# Mutating a minibinder against an XRE family transcriptional regulator

The binder covers a long surface in the C-terminal part of its target, a bacterial XRE family transcriptional regulator. This surface is mostly helical and rich in nonpolar side chains, and the 86-residue minibinder lays its second and third helices along it.

Target sequence: MKSYEALNRAISRQTVEHARRLHVSTSLVHKWQEPSTDFTDSGAYNPLDRIETIIETALSLGVKPEDALAPIYYLAERFGQIVIPVPAIETSVTSVSAELLKTIQEFGDLASEASKALQDGKITWQEHDRINREAWELIRQVAVFLRRVEGAVKK

Starting binder: NLLEELRELAEEAAKAFDDDDDEEFEKTAFKAMKVALKIVQDYMSSSSGSDSDSDLEVLYEMLKILLEILLLFRRFIERVHYRNRQ

Computed backbone of the complex, before any changes:
């Protein structure tokens, strides 16, 4: 799928409302939904193209893939989605067990942090943001483990 | 068996969440985590490095239940934060 096709599907003919909420021209939002071969600020540089360029640039500069892909992880977490690498990683379940122990212990630590914040009767924005981020990281780790084990079970 | 106990705890946690019983949810989720830990520890201590289909299926089912509990826990954190803002 191309970036402009994805944006066209999401906008779903509601270009004027999207332009209004994004504080940009309707003409610009139309251009985001069109293929472009020109190197300009408009159609060739829609918001998805810009995120893609950021990720590609980070990878080319030697940033670790888990850091370079953080914009994708952020968006997935915001909308209750989980990102799993493709193709699925095949592994022995024995090699996963030690990592899984560590993940369960991290869940225990997160639960303890949340309980402590609840005892104070107030959760600050900073505490909520940190605990929520850690919870999403654990959810992603467990989903990756589930995918790795699924490959071994279903073979 | 531990896997059945884990399933029961996950159902209890979901009920506690739906009932807005924060103390029961925390207690039940923490207990479920301890059961999951024991499943993995038992697998590691009894396994000589050989994978059996039954062992793999137990871990697979445990991981599915653990993911459900984590997703409930995230929703719990958000609900508590929202409630504290009112």
């Amino acid at each position: 799928m191309k970036s402009y096709e994805a944006l066209n599907r999401a906008i779903s003919r509601q270009t004027v409302e999207h332009a209004r909420r994004l504080h940009v021209s309707t003409s610009l939002v139309h251009k985001w939904q069109e293929p472009s071969t020109d190197f300009t600020d408009s159609g060739a540089y829609n918001p998805l193209d810009r995120i893609e360029t950021i990720i590609e640039t980070a990878l080319s500069l030697g940033v670790k893939p888990e850091d370079a892909l953080a914009p994708i992880y952020y968006l997935a977490e915001r909308f209750g989605q989980i990102v799993i690498p493709v193709p699925a990683i095949e592994t022995s379940v024995t090699s996963v067990s030690a990592e899984l122990l560590k993940t369960i212990q991290e869940f225990g630590d997160l639960a303890s942090e949340a309980s402590k914040a609840l005892q104070d009767g107030k959760i600050t924005w900073q505490e909520h943001d940190r605990i929520n981020r850690e919870a999403w990281e654990l959810i992603r780790q467990v989903a990756v483990f589930l995918r790795r084990v699924e490959g071994a079970v279903k073979k | 068996n531990l896997l059945e106990e884990l399933r029961e705890l996950a159902e209890e946690a979901a009920k506690a969440f739906d009932d807005d019983d924060d103390e029961e949810f925390e207690k039940t989720a923490f207990k479920a985590m301890k059961v999951a830990l024991k499943i993995v520890q038992d697998y590691m201590s009894s396994s000589s490095g050989s994978d059996s289909d039954s062992d793999l299926e137990v871990l697979y089912e445990m991981l599915k239940i653990l993911l459900e509990i984590l997703l409930l826990f995230r929703r719990f954190i958000e609900r508590v934060h929202y409630r504290n803002r009112q």

All structures here are computed rather than measured, so every effect on binding is a prediction. Mutated residues always belong to the binder.

## Round 1: Asp51 to Tyr

The Asp51 to Tyr variant is predicted to lose affinity relative to the starting design. Asp51 sits in a loop and only grazes target Val93. The variant cannot be placed reliably on the target, and so marginal a contact does not explain the loss.

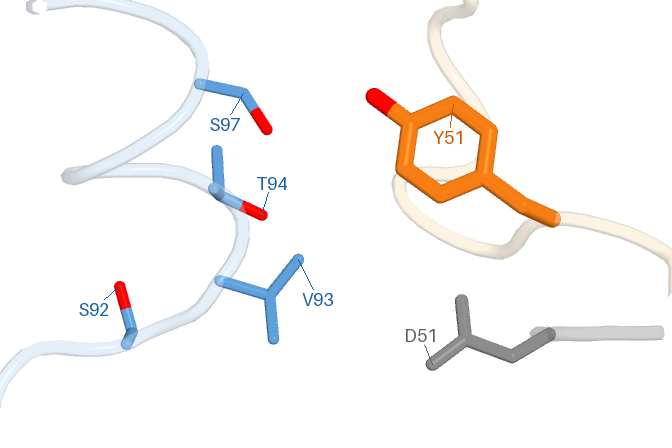
Asp51 to Tyr, with the old side chain gray, the new one orange, and target Ser92, Val93, Thr94 and Ser97 blue. These views use one predicted model apiece and draw its polar contacts as dashes; the text goes by what most predictions agree on, which may be fewer bonds.

## Round 2: Leu71 to Asn

Leu71 to Asn is worth a look because it impairs predicted binding. In helix 3, Leu71 rests against target Trp136 and Ile139. The variant's binding mode is uncertain, but a polar amide is probably a poor partner for this hydrophobic patch.

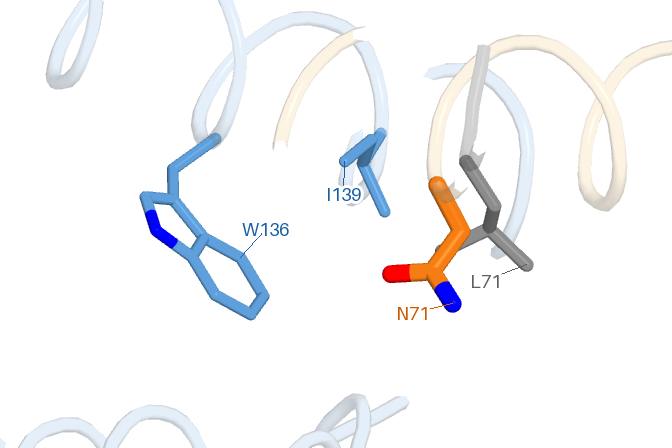
Leu71 to Asn beside target Trp136 and Ile139.

## Round 3: Leu66 to Trp, Ile69 to Leu and Phe76 to His

The expected effect of these helix 3 mutations on affinity is detrimental. Leu66 fits among target Ile104, Phe107 and Val142, Ile69 brushes Phe107, and Phe76 covers Leu118. No dependable complex emerges. Tryptophan may crowd its site, or histidine may be too polar for Leu118, but the effects cannot be separated.

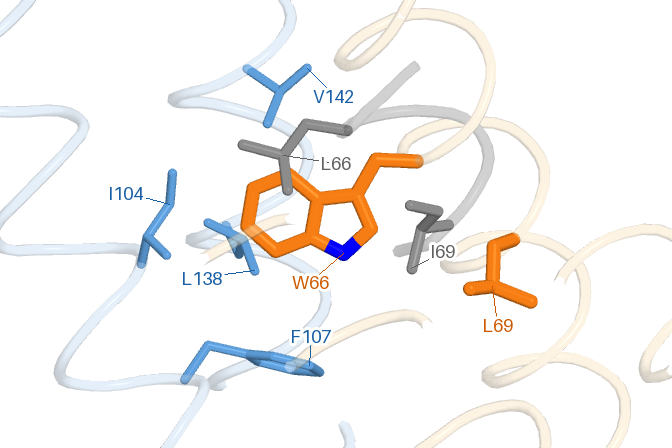
Leu66 to Trp and Ile69 to Leu, with target Ile104, Phe107, Leu138 and Val142.

## Round 4: Leu67 to Ile

For Leu67 to Ile, the computed result is a loss in binding relative to the best design so far. Leu67, in helix 3, meets target Val142, while the variant's placement is unresolved. Isoleucine is just as large and nonpolar, so its branching nearer the backbone may suit the helix or the contact less well.

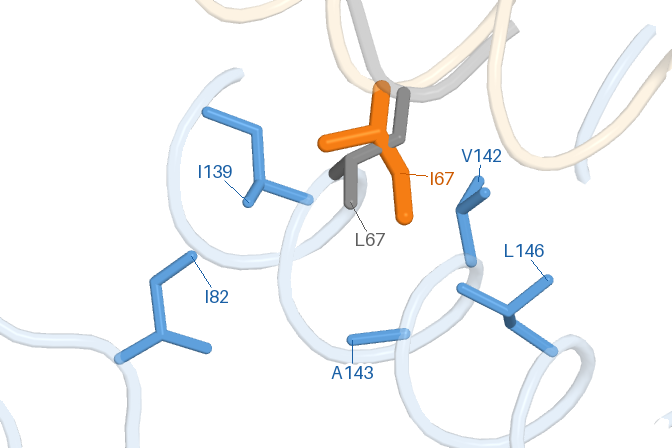
Leu67 to Ile, with target Ile82, Ile139, Val142, Ala143 and Leu146.

## Round 5: Val40 to Ile, Met44 to Tyr and His81 to Lys

This variant loses affinity in the prediction. In helix 2, Val40 touches target Leu100 and Leu101, and Met44 lies over Ser97, Ala98 and Leu101. In helix 3, His81 meets Trp125 and His128. With no trustworthy model of the new complex, added bulk in helix 2 and loss of the ring at 81 are both plausible causes.

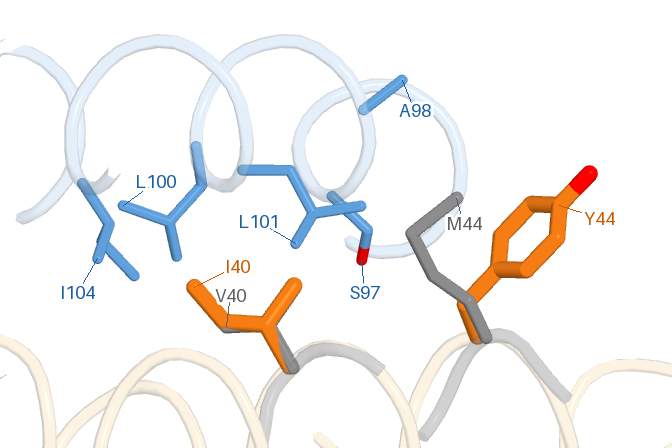
Val40 to Ile and Met44 to Tyr, overlaid on the earlier design's pose, with target Ser97, Ala98, Leu100, Leu101 and Ile104.

## Round 6: Gln41 to Ala

Gln41 to Ala merits attention, as it is predicted to weaken binding. Gln41 extends from helix 2 to target Leu101. The variant's orientation remains in doubt, but alanine may be too short to cover that leucine.

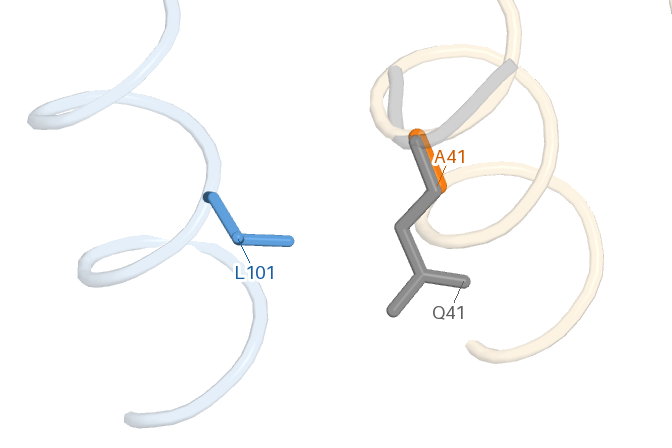
Gln41 to Ala next to target Leu101.

## Round 7: Val40 to Met, Gly49 to Gln and Asn84 to Ile

The modelled effect on affinity is unfavorable. Val40 adjoins target Leu100 and Leu101, loop residue Gly49 has no lasting target contact, and Asn84, late in helix 3, skims Gly121 and Ile123. The variant finds no well-defined position. Both attempts to enlarge residue 40 fare worse, though neither tests it alone.

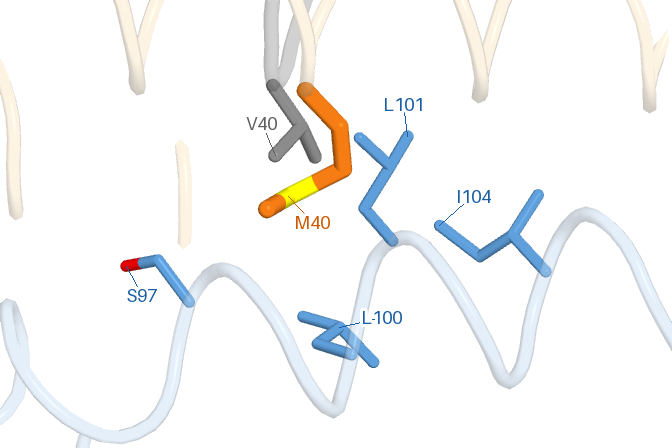
Val40 to Met, with target Ser97, Leu100, Leu101 and Ile104.

## Round 8: Ser47 to Ala, Tyr60 to Glu and Leu70 to Gln

Predicted binding for this variant falls below that of the best design so far, still the starting sequence. Loop residue Ser47 has no steady partner. In helix 3, Tyr60 lies across target Leu146, Val149 and Glu150, and Leu70 nestles among Phe107, Leu138, Ile139 and Val142. The new arrangement is unclear, but Glu60 might repel Glu150, and Gln70 might bury an amide without a hydrogen-bond partner.

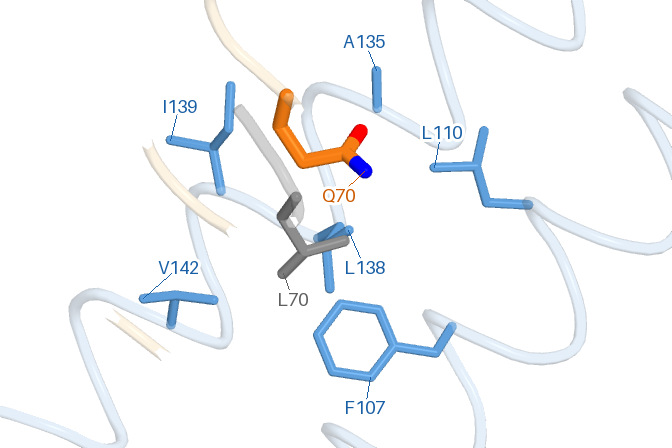
Leu70 to Gln, with target Phe107, Leu110, Ala135, Leu138, Ile139 and Val142.

## Round 9: His81 to Tyr

The His81 to Tyr variant makes a large gain in predicted affinity. Tyrosine keeps the histidine's contacts with target Trp125 and His128 and also reaches Ile123. Its larger ring probably covers this aromatic and aliphatic patch more fully. Tyr81 is carried forward.

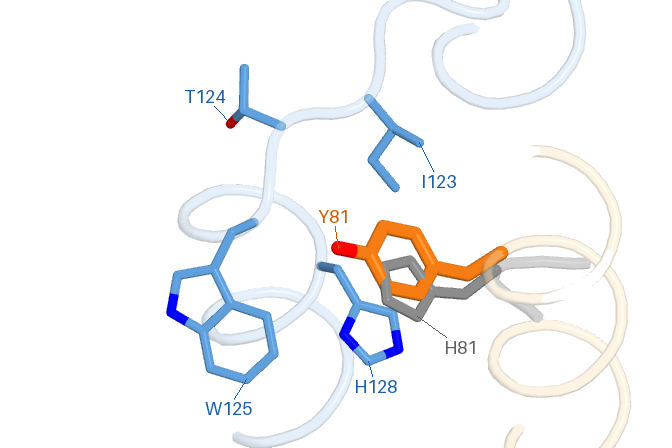
His81 to Tyr, with target Ile123, Thr124, Trp125 and His128.

## Round 10: Asn84 to Ser

Asn84 to Ser is worth a look because it scarcely moves predicted binding. In the Tyr81 background, neither side chain holds a persistent target contact, which fits the outcome. Elsewhere, binder Val40 gains target Ile104 without evident benefit. The mutation is not kept.

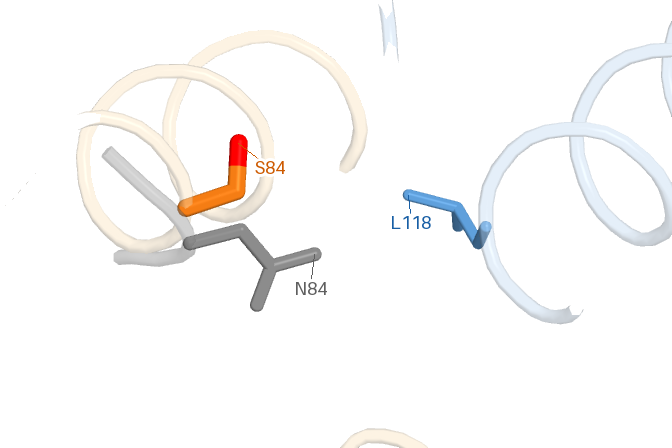
Asn84 to Ser, shown with target Leu118.

## Round 11: Leu56 to Phe, Val80 to Ala and Tyr81 to Arg

The expected effect on affinity is strongly detrimental. Along helix 3, Leu56 touches target Val93, Val80 touches Leu118, and Tyr81 spans Ile123, Trp125 and His128. The variant yields no credible docking arrangement. Given round 9, losing the tyrosine is a likely contributor, though a bulkier residue 56 or smaller residue 80 could also matter.

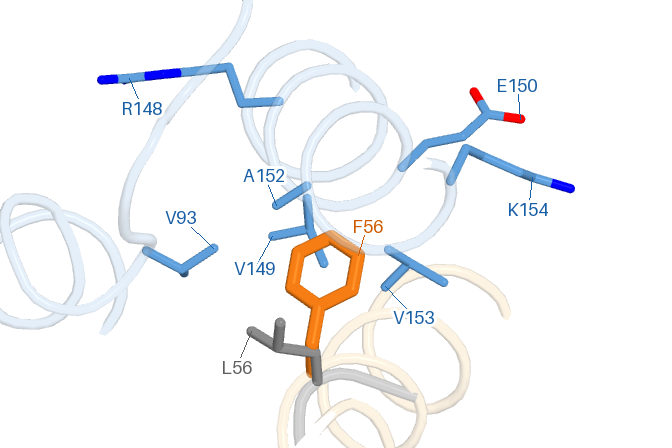
Leu56 to Phe, superimposed on the earlier design's pose, with target Val93, Arg148, Val149, Glu150, Ala152, Val153 and Lys154.

## Round 12: Met33 to His

For Met33 to His, the computed result is a gain in binding over the best design so far. Met33, in helix 2, lies against target Phe107 and Gly108, and histidine retains both while adding Ile104. Nearby, binder Phe30 gains target Gly108, Ala36 gains Ile104, and Leu37 gains Gln105. A flat ring may fit well over the glycine, letting helix 2 settle closer. His33 is carried forward.

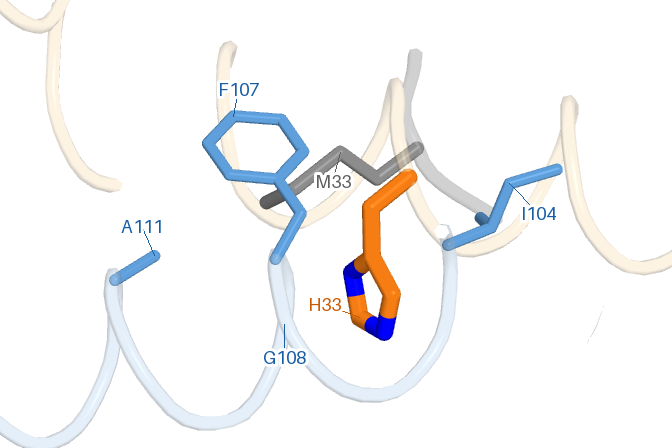
Met33 to His, with target Ile104, Phe107, Gly108 and Ala111.

## Round 13: Glu26 to Val, Leu63 to Ser and Asn84 to Ser

This variant is predicted to gain affinity. In helix 2, Val26 still touches target Ser115 but lacks the glutamate's hydrogen bond to it. In helix 3, Ser63 keeps target Phe145 and Leu146 while giving up Leu100 and Val149. Asn84, which in this background hydrogen-bonds to the backbone of target Gly121, gives way to a serine that bonds to the Ile123 backbone and touches Lys122.

Elsewhere, binder Phe30 gains target Ala111, Met44 gains Ala98, and Leu56 gains Val149. Binder Asp51 loses a hydrogen bond to target Thr94, Arg85 loses one to the Ile123 backbone, and Tyr81 no longer reaches Ile123. These mixed changes do not clearly explain the gain, and Ser84 alone made little difference earlier. All three mutations are carried forward, with credit left to the combination.

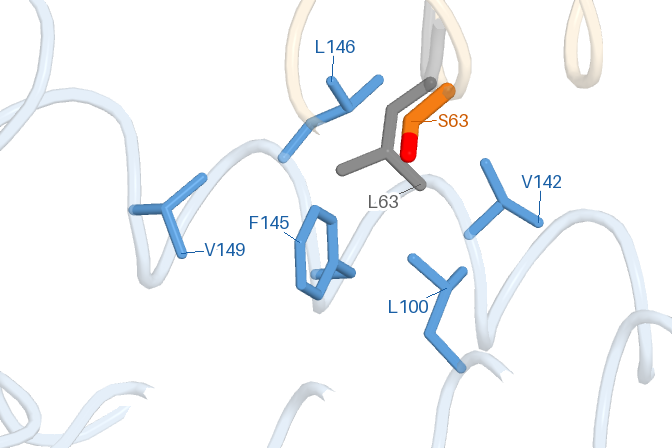
Leu63 to Ser, with target Leu100, Val142, Phe145, Leu146 and Val149.

## Round 14: Gln41 to Glu

Gln41 to Glu merits attention, as it leaves predicted binding about the same. Both side chains make only glancing contact with target Leu101. Glutamate preserves the length that alanine removed, so reach may matter more than charge, although the backgrounds differ. Gln41 stays.

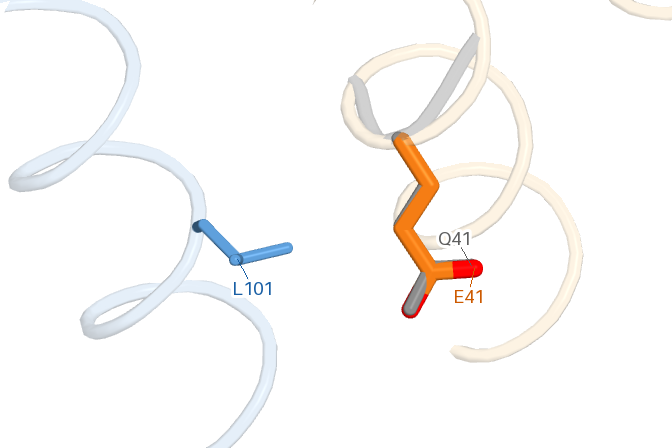
Gln41 to Glu beside target Leu101.

## Round 15: Leu70 to Met

No appreciable effect on affinity is expected from Leu70 to Met. Like leucine, methionine contacts target Phe107, Leu138, Ile139 and Val142, suggesting that the pocket accepts either similarly sized nonpolar side chain. Binder His33 loses target Phe107 and Leu66 loses Val142, at little apparent cost. Leu70 stays.

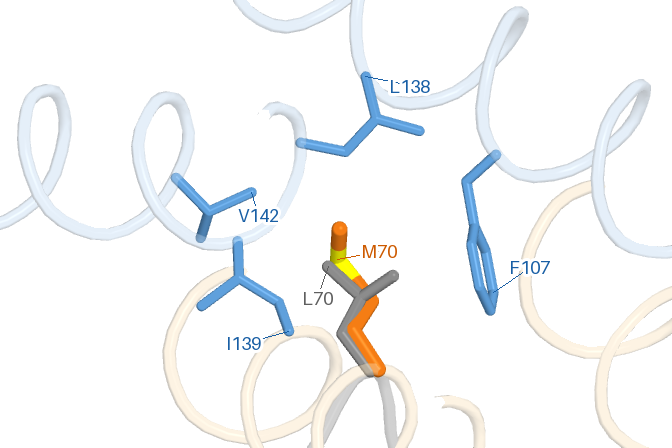
Leu70 to Met among target Phe107, Leu138, Ile139 and Val142.

## What this target wants from a binder

The best design overall comes from round 13 and carries Val26, His33, Ser63, Tyr81 and Ser84. Its interface is modelled with confidence, and its predicted binding is far better than that of the starting design.

Final binder: NLLEELRELAEEAAKAFDDDDDEEFVKTAFKAHKVALKIVQDYMSSSSGSDSDSDLEVLYEMSKILLEILLLFRRFIERVYYRSRQ

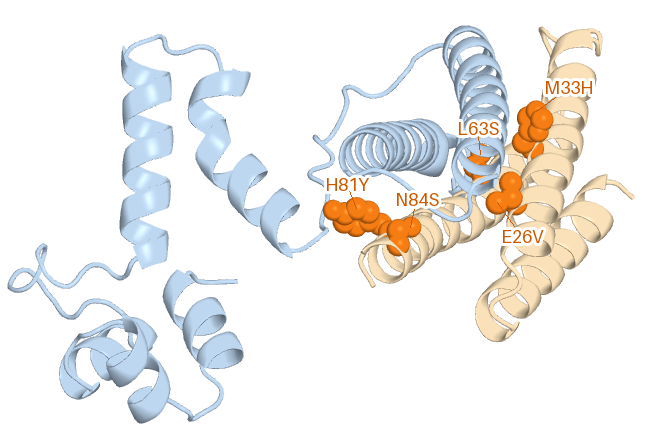
The final complex, with the target pale blue, the binder pale orange, and side chains that differ from the start as orange spheres.

The predictions favor a nonpolar core on helix 3. Binder Leu66, Leu70 and Phe73 surround target Phe107, while Leu67 and Leu71 cover Ile139. Leucine or methionine serves at 70. Farther along, binder Phe76 and Val80 cover target Leu118, and at the other end Leu56 and Tyr60 meet Val153.

The clearest single gains in predicted binding come from rings: tyrosine at 81 against target Trp125 and His128, and histidine at 33 over Ile104, Phe107 and Gly108. Binder Leu37, Val40 and Met44 continue the helix 2 surface across target Leu101. Val26, Ser63 and Ser84 are supported only as a set.

The predictions argue against Tyr51, Asn71, Ile67 and Ala41, each unfavorable alone. Larger residues at 40 or 66, polar replacements at 70 or 76, and lysine or arginine at 81 also call for caution, though each was tested only alongside other mutations.